# Side-chain replacements in a minibinder against a PRELI/MSF1 domain protein

The target was a PRELI/MSF1 domain-containing protein from Acari (mites and ticks), possibly a single domain of it. The site was mostly a stretch of β-sheet, with hydrophobic side chains flanked by acidic ones, plus the neighboring loops and helical turns.

Target sequence: MKIWTSEHVFSHPWEKVVTATWRKYPNPLNPAVVGIDVVDRNVANGTLKSQRLISTEWGMPHWACSILGGDKVSYAVEHSEVDARRKCMTLVSKNISFSNEVSIEEKLTYLPHPNKPDATLLKQEAIITVHGIPLSSYFESFISSTISSNAQKGRQALEFVINRMGGNSLEEELHHQVI

Starting minibinder, 94 residues: SKKKLIKNLKEFLKAFIKIVSNPEVKFQGKGEKTFVRFYARFLKIDILNFLKDSEVEEKIKEFLKRLKKAKSSKERRKIMKEASKYFLKVLEKQ

Backbone model:
């Protein structure tokens, strides 16, 4: 089992960052994600809850793909909650692919930064467990490094989206996407 | 742990029911055919390796045979929904 954690600060208000996370990412800075489907969306107790199907193409070495069963496309289920009253967004994802041998759980939390006005704190954590196959510790380290690289790319992609939103239409987009 | 794996498999089966029941899910990226291959492997690898039961194996073979013969997206989704509900019930008895 390997635990990875990271924090990032966006120099943007929480509402703007949250809105940007709902944009599709056909973004050259995060090419691993090849598809996103919204499976379910509802409001319960002032919280917007969503489920998404995430498809990715991993850039694994050929030998690693062979050990894990050779499929380049993997799926994960993401559950997200947006609590507008508390100004808290959480995203929890679990891999479906290879779920007996490999468990990857990720949690992202977006909060207003406690000490910086008009800034957003992103906390990320991942729990990686590999068992029942050869070289399990190597695979845990490889997956951890890939998660770290993808997190950095995802943060850059989100910054790109935020900067393209500008100030025009931000409120209109909030009305079209959520509460 | 075994309890955590059962919980995860139940959550995935519930998600599959929602995915195949929602006509707005278009299987962005690599399309429905890729998802159907993944679903078949999920039953054969994740469900069967966990349960290790001959009745479960026979049921999986039956659902996969029907899935291979299906001629439309509507029919494939119906079969995946039925299979997911069946194995969800089996896991609830664990």
């Amino acid at each position: 089992m390997k635990i990875w954690t990271s924090e990032h600060v966006f120099s943007h208000p929480w509402e703007k960052v949250v809105t940007a996370t709902w944009r599709k990412y056909p973004n050259p800075l995060n090419p691993a994600v090849v598809g996103i489907d919204v499976v379910d969306r509802n409001v319960a107790n002032g919280t917007l809850k969503s489920q998404r199907l995430i498809s990715t193409e991993w850039g694994m070495p050929h030998w690693a793909c062979s050990i894990l069963g050779g499929d380049k496309v993997s799926y994960a289920v993401e559950h997200s909650e947006v609590d507008a009253r508390r100004k808290c967004m959480t995203l929890v994802s679990k891999n479906i692919s290879f779920s007996n041998e490999v468990s990857i759980e990720e949690k992202l939390t977006y909060l207003p930064h406690p000490n910086k006005p008009d800034a957003t704190l992103l906390k990320q954590e991942a729990i990686i467990t590999v068992h029942g196959i050869p070289l399990s510790s190597y695979f845990e380290s490889f997956i951890s490094s890939t998660i770290s690289s993808n997190a950095q790319k995802g943060r850059q992609a989100l910054e790109f989206v935020i900067n393209r939103m500008g100030g025009n239409s931000l409120e209109e987009e909030l009305h079209h996407q959520v509460i | 742990s075994k309890k955590k794996l059962i919980k995860n498999l139940k959550e995935f089966l519930k998600a599959f029911i929602k995915i195949v029941s929602n006509p707005e899910v278009k299987f962005q990226g690599k399309g429905e055919k890729t998802f159907v291959r993944f679903y078949a492997r999920f039953l054969k690898i994740d469900i069967l390796n966990f349960l290790k039961d001959s009745e479960v194996e026979e049921k999986i073979k039956e659902f996969l045979k029907r899935l291979k013969k299906a001629k439309s997206s509507k029919e494939r989704r119906k079969i995946m929904k039925e299979a997911s509900k069946y194995f969800l019930k089996v896991l609830e008895k664990q």

Nothing here was measured; every structure and effect is a prediction. A script chose the replacements and made each candidate from the parent sequence, meaning the best design up to that point.

## 1. N22→I

Binder N22, in the loop after helix 1, hydrogen-bonded to the backbone of target V39. Under N22→I, predicted affinity fell sharply, and the replacement was dropped. The candidate could not be placed reliably on the target. Isoleucine has no polar side-chain group, so losing that hydrogen bond probably unmoored the loop.

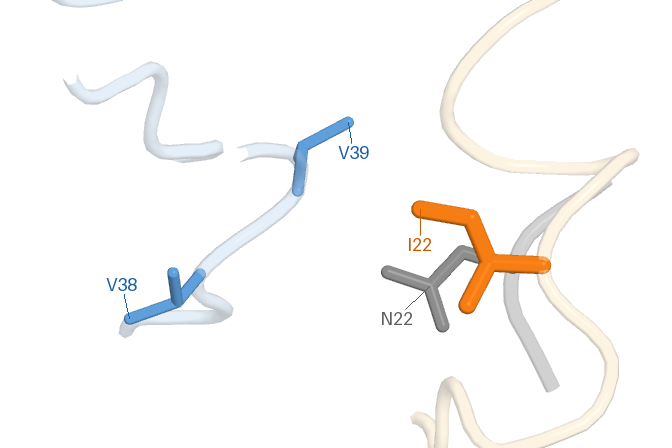
N22→I laid onto the parent's pose near target V38 and V39, with the old side chain gray, the new one orange and target residues blue. Dashes in these pictures mark polar contacts in a single prediction; the text goes by what most predictions agree on, which may be fewer bonds.

## 2. K26→Y

Binder K26, in the same loop, bonded to target D37 through its backbone. Carrying K26→Y, the binder was predicted to interact far more weakly than the parent sequence, which was kept. No dependable binding geometry emerged. Tyrosine has the same backbone groups, so the cause may have been the loss of positive charge beside D37.

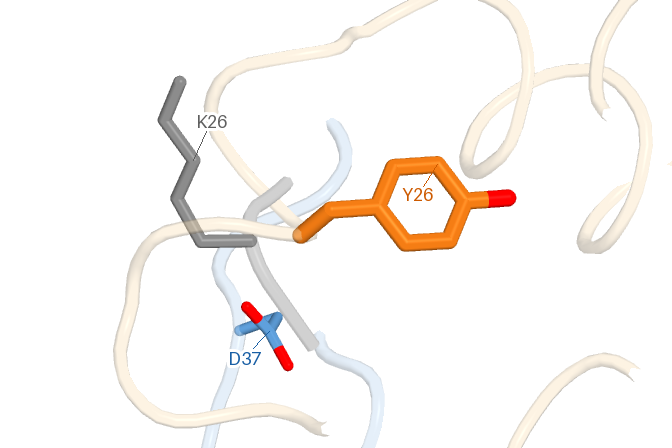
K26→Y overlaid on the parent's pose beside target D37.

## 3. K4→R

Binder K4, on helix 1, formed a salt bridge with target E105. The calculations indicated that K4→R favored complex formation, and this candidate became the parent sequence. Arginine kept the charge but made no lasting target contact in this model. Binder F38 also lost its contact with target S97, and binder D46 its bond to the target N100 backbone, so the contacts did not explain the gain.

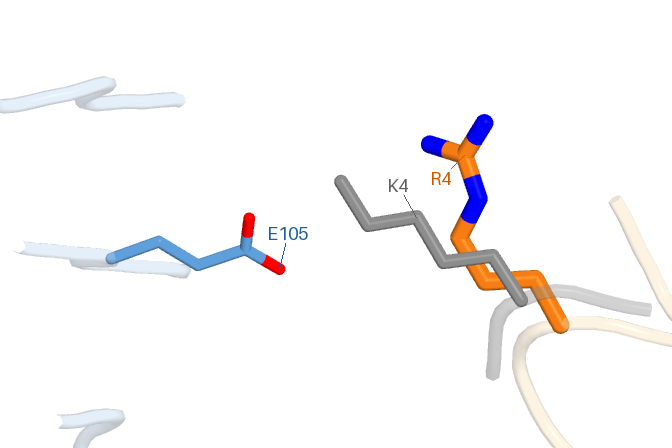
K4→R with target E105.

## 4. D46→S

Binder D46, on helix 2, lay against target S97 and hydrogen-bonded to the backbone of target S99. The binder with D46→S was a far weaker predicted hit and was discarded. Its position on the target was uncertain. Serine is shorter and uncharged, and may have been unable to hold this end of the helix to the site.

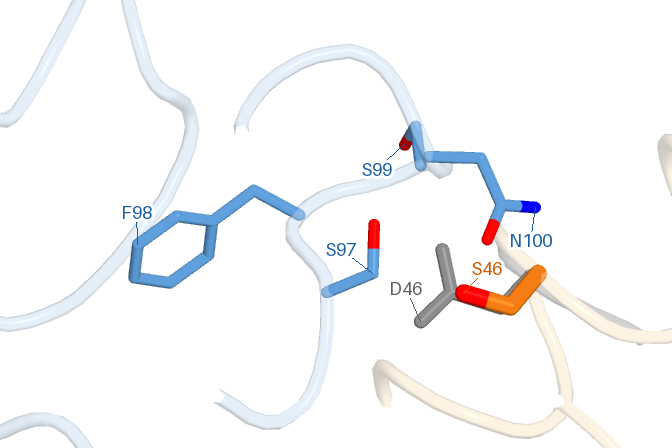
D46→S laid onto the parent's pose near target S97, F98, S99 and N100.

## 5. K26→I

Binder K26 still made its backbone hydrogen bond to target D37. Modeling suggested that, upon K26→I, the binder lost much of its affinity, so lysine stayed. No convincing complex was found. A β-branched residue could strain the loop, but the similar result with tyrosine pointed more toward a shared cause, such as lost charge.

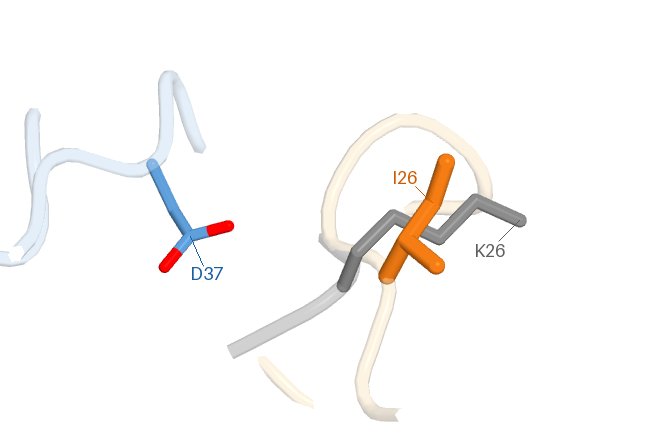
K26→I overlaid on the parent's pose beside target D37.

## 6. F16→L

Binder F16, on helix 1, rested against I96 in a target loop. Under F16→L, predicted affinity went up, and the replacement was carried forward. Leucine made no consistent target contact, but binder F38 regained target S97, and binder D46 regained its bond to the target N100 backbone while nearing the like-charged target E101. The smaller side chain may have let helix 2 settle better.

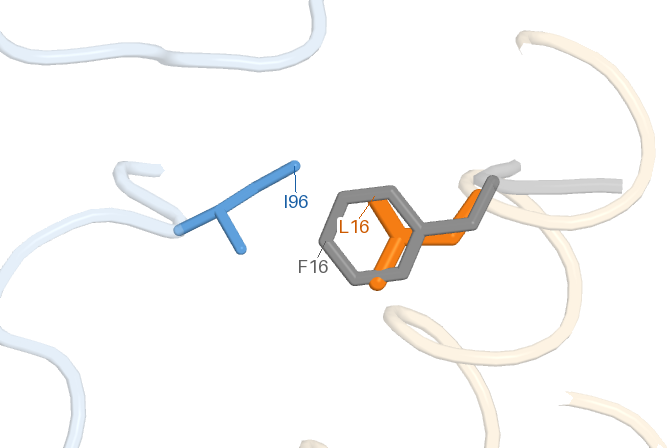
F16→L with target I96.

## 7. K18→D

Binder K18, on helix 1, formed a salt bridge with target D40. Carrying K18→D, the binder had a far weaker modeled interaction, and the parent sequence stood. The candidate had no well-defined placement. Reversing the charge likely turned attraction to D40 into repulsion.

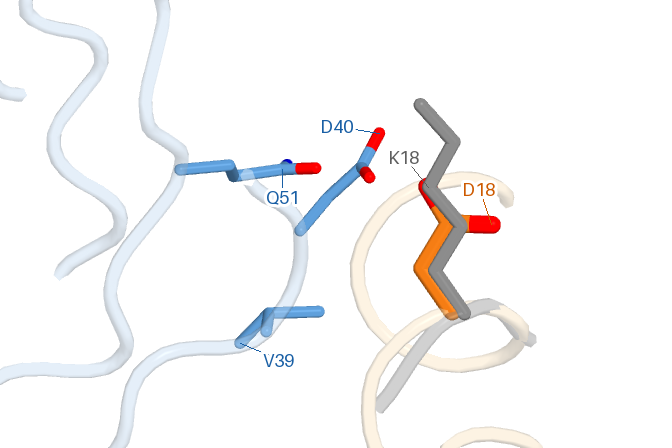
K18→D laid onto the parent's pose near target V39, D40 and Q51.

## 8. N49→Y

Binder N49, on helix 2, only grazed target N100. The calculations indicated that N49→Y strongly disfavored complex formation, and it was not kept. Tyrosine packed against N100, and binder K30 against target E57. However, binder K18 lost its salt bridge to target D40, and binder F42 came off target I96. The bulky ring may have won its contact by shifting the whole binder.

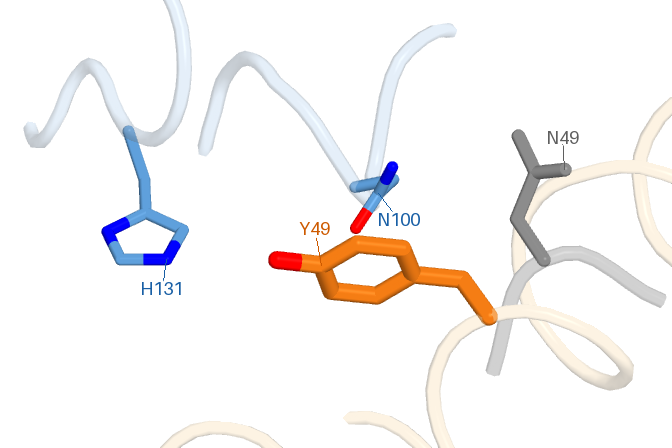
N49→Y with target N100 and H131.

## 9. K26→E, K30→V and R41→L

In the binder's loop, the K26 backbone bonded to target D37, while K30 paired with target E57 and lay against target V73. Binder R41, on helix 2, brushed target G69. The binder with all three replacements was a much weaker predicted hit and was set aside. It gave no trustworthy complex. Three positive charges were removed and an acid placed beside D37; the other K26 candidates made that position a suspect, though these effects were not separated.

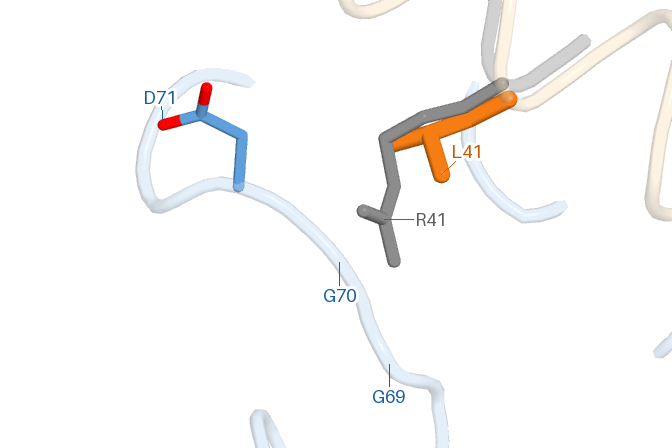
R41→L overlaid on the parent's pose near target G69, G70 and D71.

## 10. R4→K, F12→N and I45→R

In the current parent's model, binder R4 did form a salt bridge with target E105. Binder F12, on helix 1, covered target K94, N95, I96 and S99, and binder I45, on helix 2, skimmed target E101. Modeling suggested that, upon these replacements, the binder gained affinity, and all three entered the parent sequence.

K4 had no stable target contact. N12 stayed against I96 and hydrogen-bonded to S99, while R45 reached the backbone of target L68. Binder F42 lost target I96, and binder D46 traded its side-chain bonds to target S99 and N100 for one from its own backbone to N100. The new polar groups plausibly suited this rim of the site, but no single replacement could be credited.

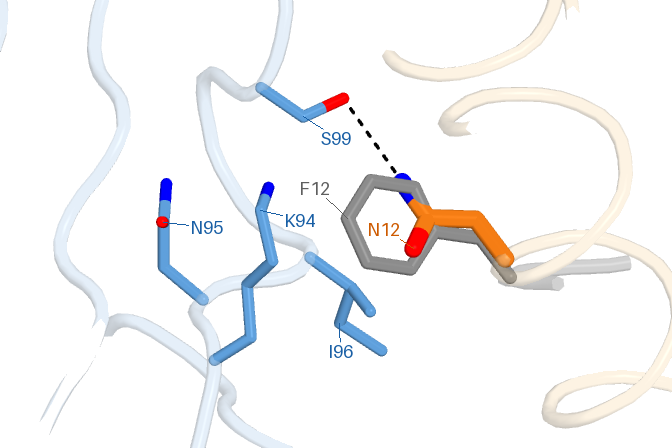
F12→N with target K94, N95, I96 and S99.

## 11. L5→E

Binder L5, on helix 1, sat against target N100. Under L5→E, predicted affinity held about steady, and the parent sequence stayed. Glutamate found no regular partner. Binder A15 gained contact with target V77, binder D46 replaced N12 in bonding to target S99, and D46's bonding to N100 rearranged. These changes may have roughly canceled.

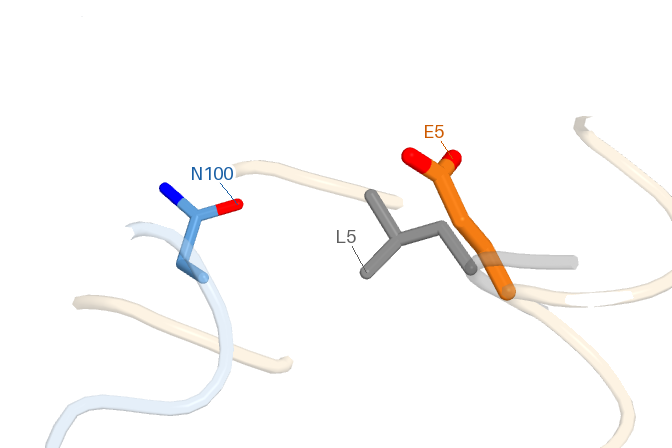
L5→E with target N100.

## 12. L5→K

Here the same leucine against target N100 became lysine. Carrying L5→K, the binder roughly matched the parent sequence in predicted strength and did not displace it. Lysine touched N100 only lightly, and binder D46 swapped its backbone bond to N100 for a bond to target S99. With either charge tolerated, leucine's packing probably contributed little.

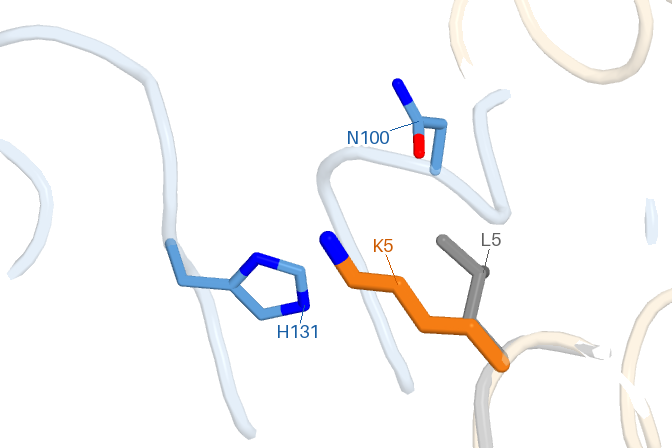
L5→K with target N100 and H131.

## 13. G29→I, K30→P and D46→F

In the binder's loop, G29 lay loosely by target V34, G35, D37 and S55, and K30 engaged target E57 and V73. Binder D46 packed against target N100 and bonded to it through its backbone, near target E101. The calculations indicated that the combination disfavored complex formation, so it was dropped.

I29 met V34 and P30 kept V73, but the E57 salt bridge vanished and F46 hardly reached N100. Binder Q28 lost its hold on target I36 and D37. New salt bridges, from binder E11 to target K94 and binder R37 to target D71, evidently did not compensate. Removing glycine and adding proline may have distorted the loop, although D46→F could also have been responsible.

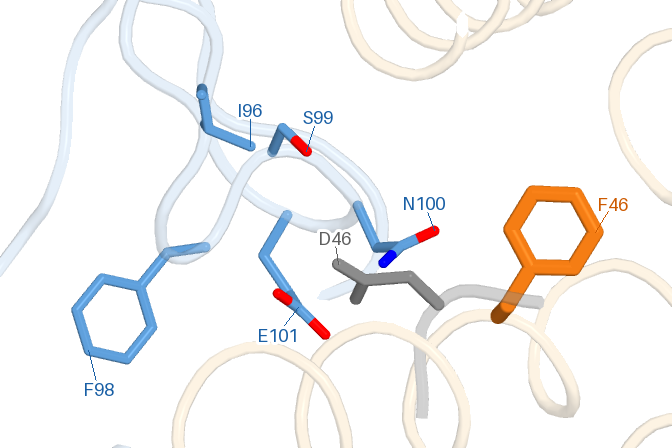
D46→F with target I96, F98, S99, N100 and E101.

## 14. K30→E

Binder K30 formed a salt bridge with target E57 and leaned on target V73. The binder with K30→E was a comparable predicted hit, and the parent sequence was retained. Glutamate kept the V73 contact despite sitting near the like-charged E57. Binder Q28 added contact with target G35, and binder D46 bonded to target S99. The salt bridge seemed dispensable, perhaps because water screened it.

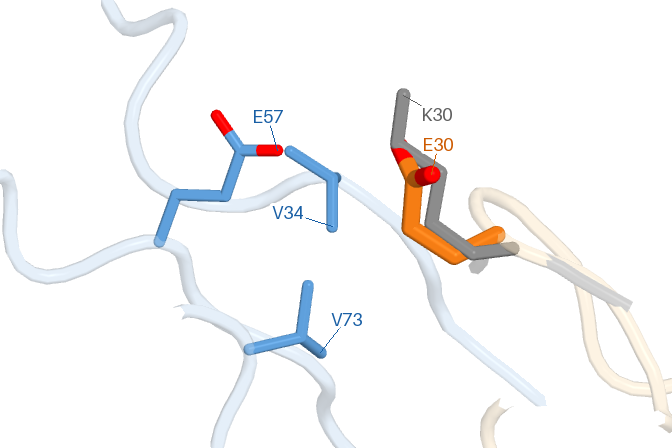
K30→E with target V34, E57 and V73.

## 15. R41→S

Binder R41 now hydrogen-bonded to the backbones of target L68 and G69 and lay against target F98. Modeling suggested that, upon R41→S, the binder retained its affinity, leaving the parent sequence unchanged. Serine made none of those contacts. Binder R45 packed against target L68 and binder D46 bonded to target S99, which may have made up the difference.

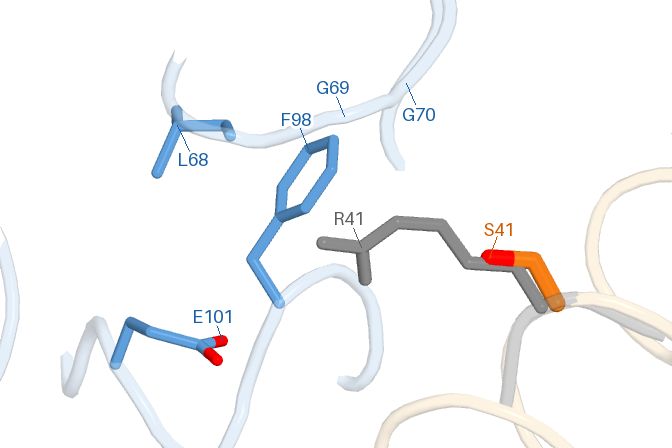
R41→S with target L68, G69, G70, F98 and E101.

## 16. S1→G, A15→I and E57→D

The binder's S1, at the terminus, and its own E57, on helix 3, had no persistent target contacts. Binder A15, on helix 1, just reached target Q51 and V77. Under these replacements, predicted affinity stayed about level, and none was kept. G1 and D57 remained unengaged, I15 packed against V77, and binder K18 bonded to Q51. There appeared to be room for a larger side chain at position 15, though the set brought no net benefit.

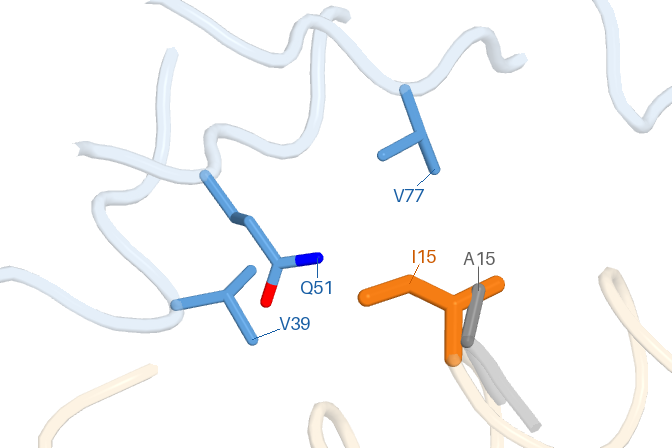
A15→I with target V39, Q51 and V77.

## 17. Q28→N

Binder Q28, in the loop, lay against target I36 and D37, with a backbone hydrogen bond to D37. Carrying Q28→N, the binder about equaled the parent sequence in modeled strength, so glutamine stayed. Asparagine kept the backbone bond and the D37 packing, and added side-chain bonds to D37 and the I36 backbone. Such bonds replace bonds to water, which may be why they gained little.

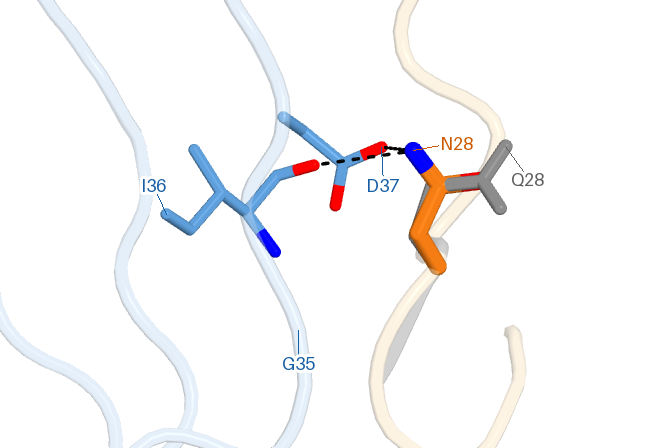
Q28→N with target G35, I36 and D37.

## 18. Q28→H

The same glutamine, against target I36 and D37, became histidine. The calculations indicated that Q28→H was about neutral toward complex formation, and it was not adopted. Histidine made the same contacts as asparagine, and binder K30 added packing against target E57. The backbone bond shared by all three residues probably mattered more than the side chain.

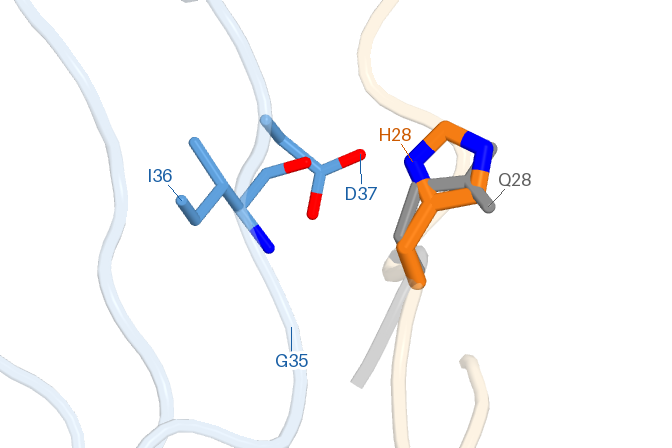
Q28→H with target G35, I36 and D37.

## The resulting design and what the target wants

Candidate 10 was the best overall and was predicted to bind far better than the start. It carried F12→N, F16→L and I45→R, with position 4 back at lysine.

Final sequence: SKKKLIKNLKENLKALIKIVSNPEVKFQGKGEKTFVRFYARFLKRDILNFLKDSEVEEKIKEFLKRLKKAKSSKERRKIMKEASKYFLKVLEKQ

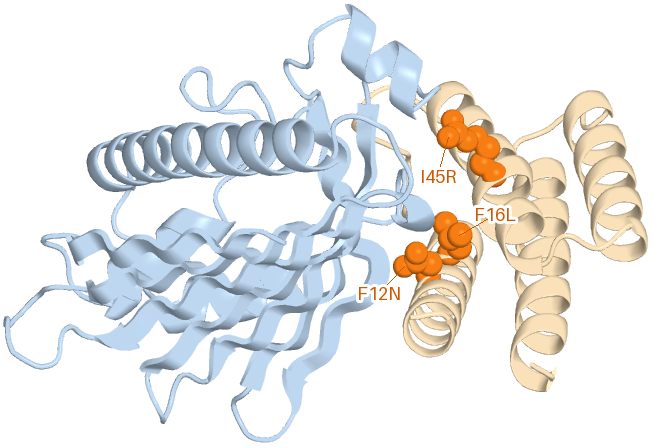
The whole final complex, with the target pale blue, the binder pale orange and side chains that differ from the start as orange spheres.

The predictions favored a binder loop fastened along the target's sheet. Binder N22 bonded to the target V39 backbone, and the backbones of binder residues 26 to 28 bonded to target D37. Asparagine was preferred at 22, and lysine at 18 and 26 near the acidic strand, while position 28 accepted other polar residues.

Hydrophobic packing came from binder I19, V25, F27, F35 and F38 against target V39, L53, Y75 and I96. These were never replaced, so their importance was inferred from the structures alone. Toward the rim, the models favored aspartate at binder position 46, leucine over phenylalanine at 16, and N12 with R45 as part of a joint change. Binder positions 5, 30 and 41 were tolerant.

The predictions argued against isoleucine at 22, an acid at 18, hydrophobic residues at 26, serine at 46 and a bulky ring at 49. They also suggested judging each replacement across the whole interface, since an added local contact often brought no gain in predicted affinity.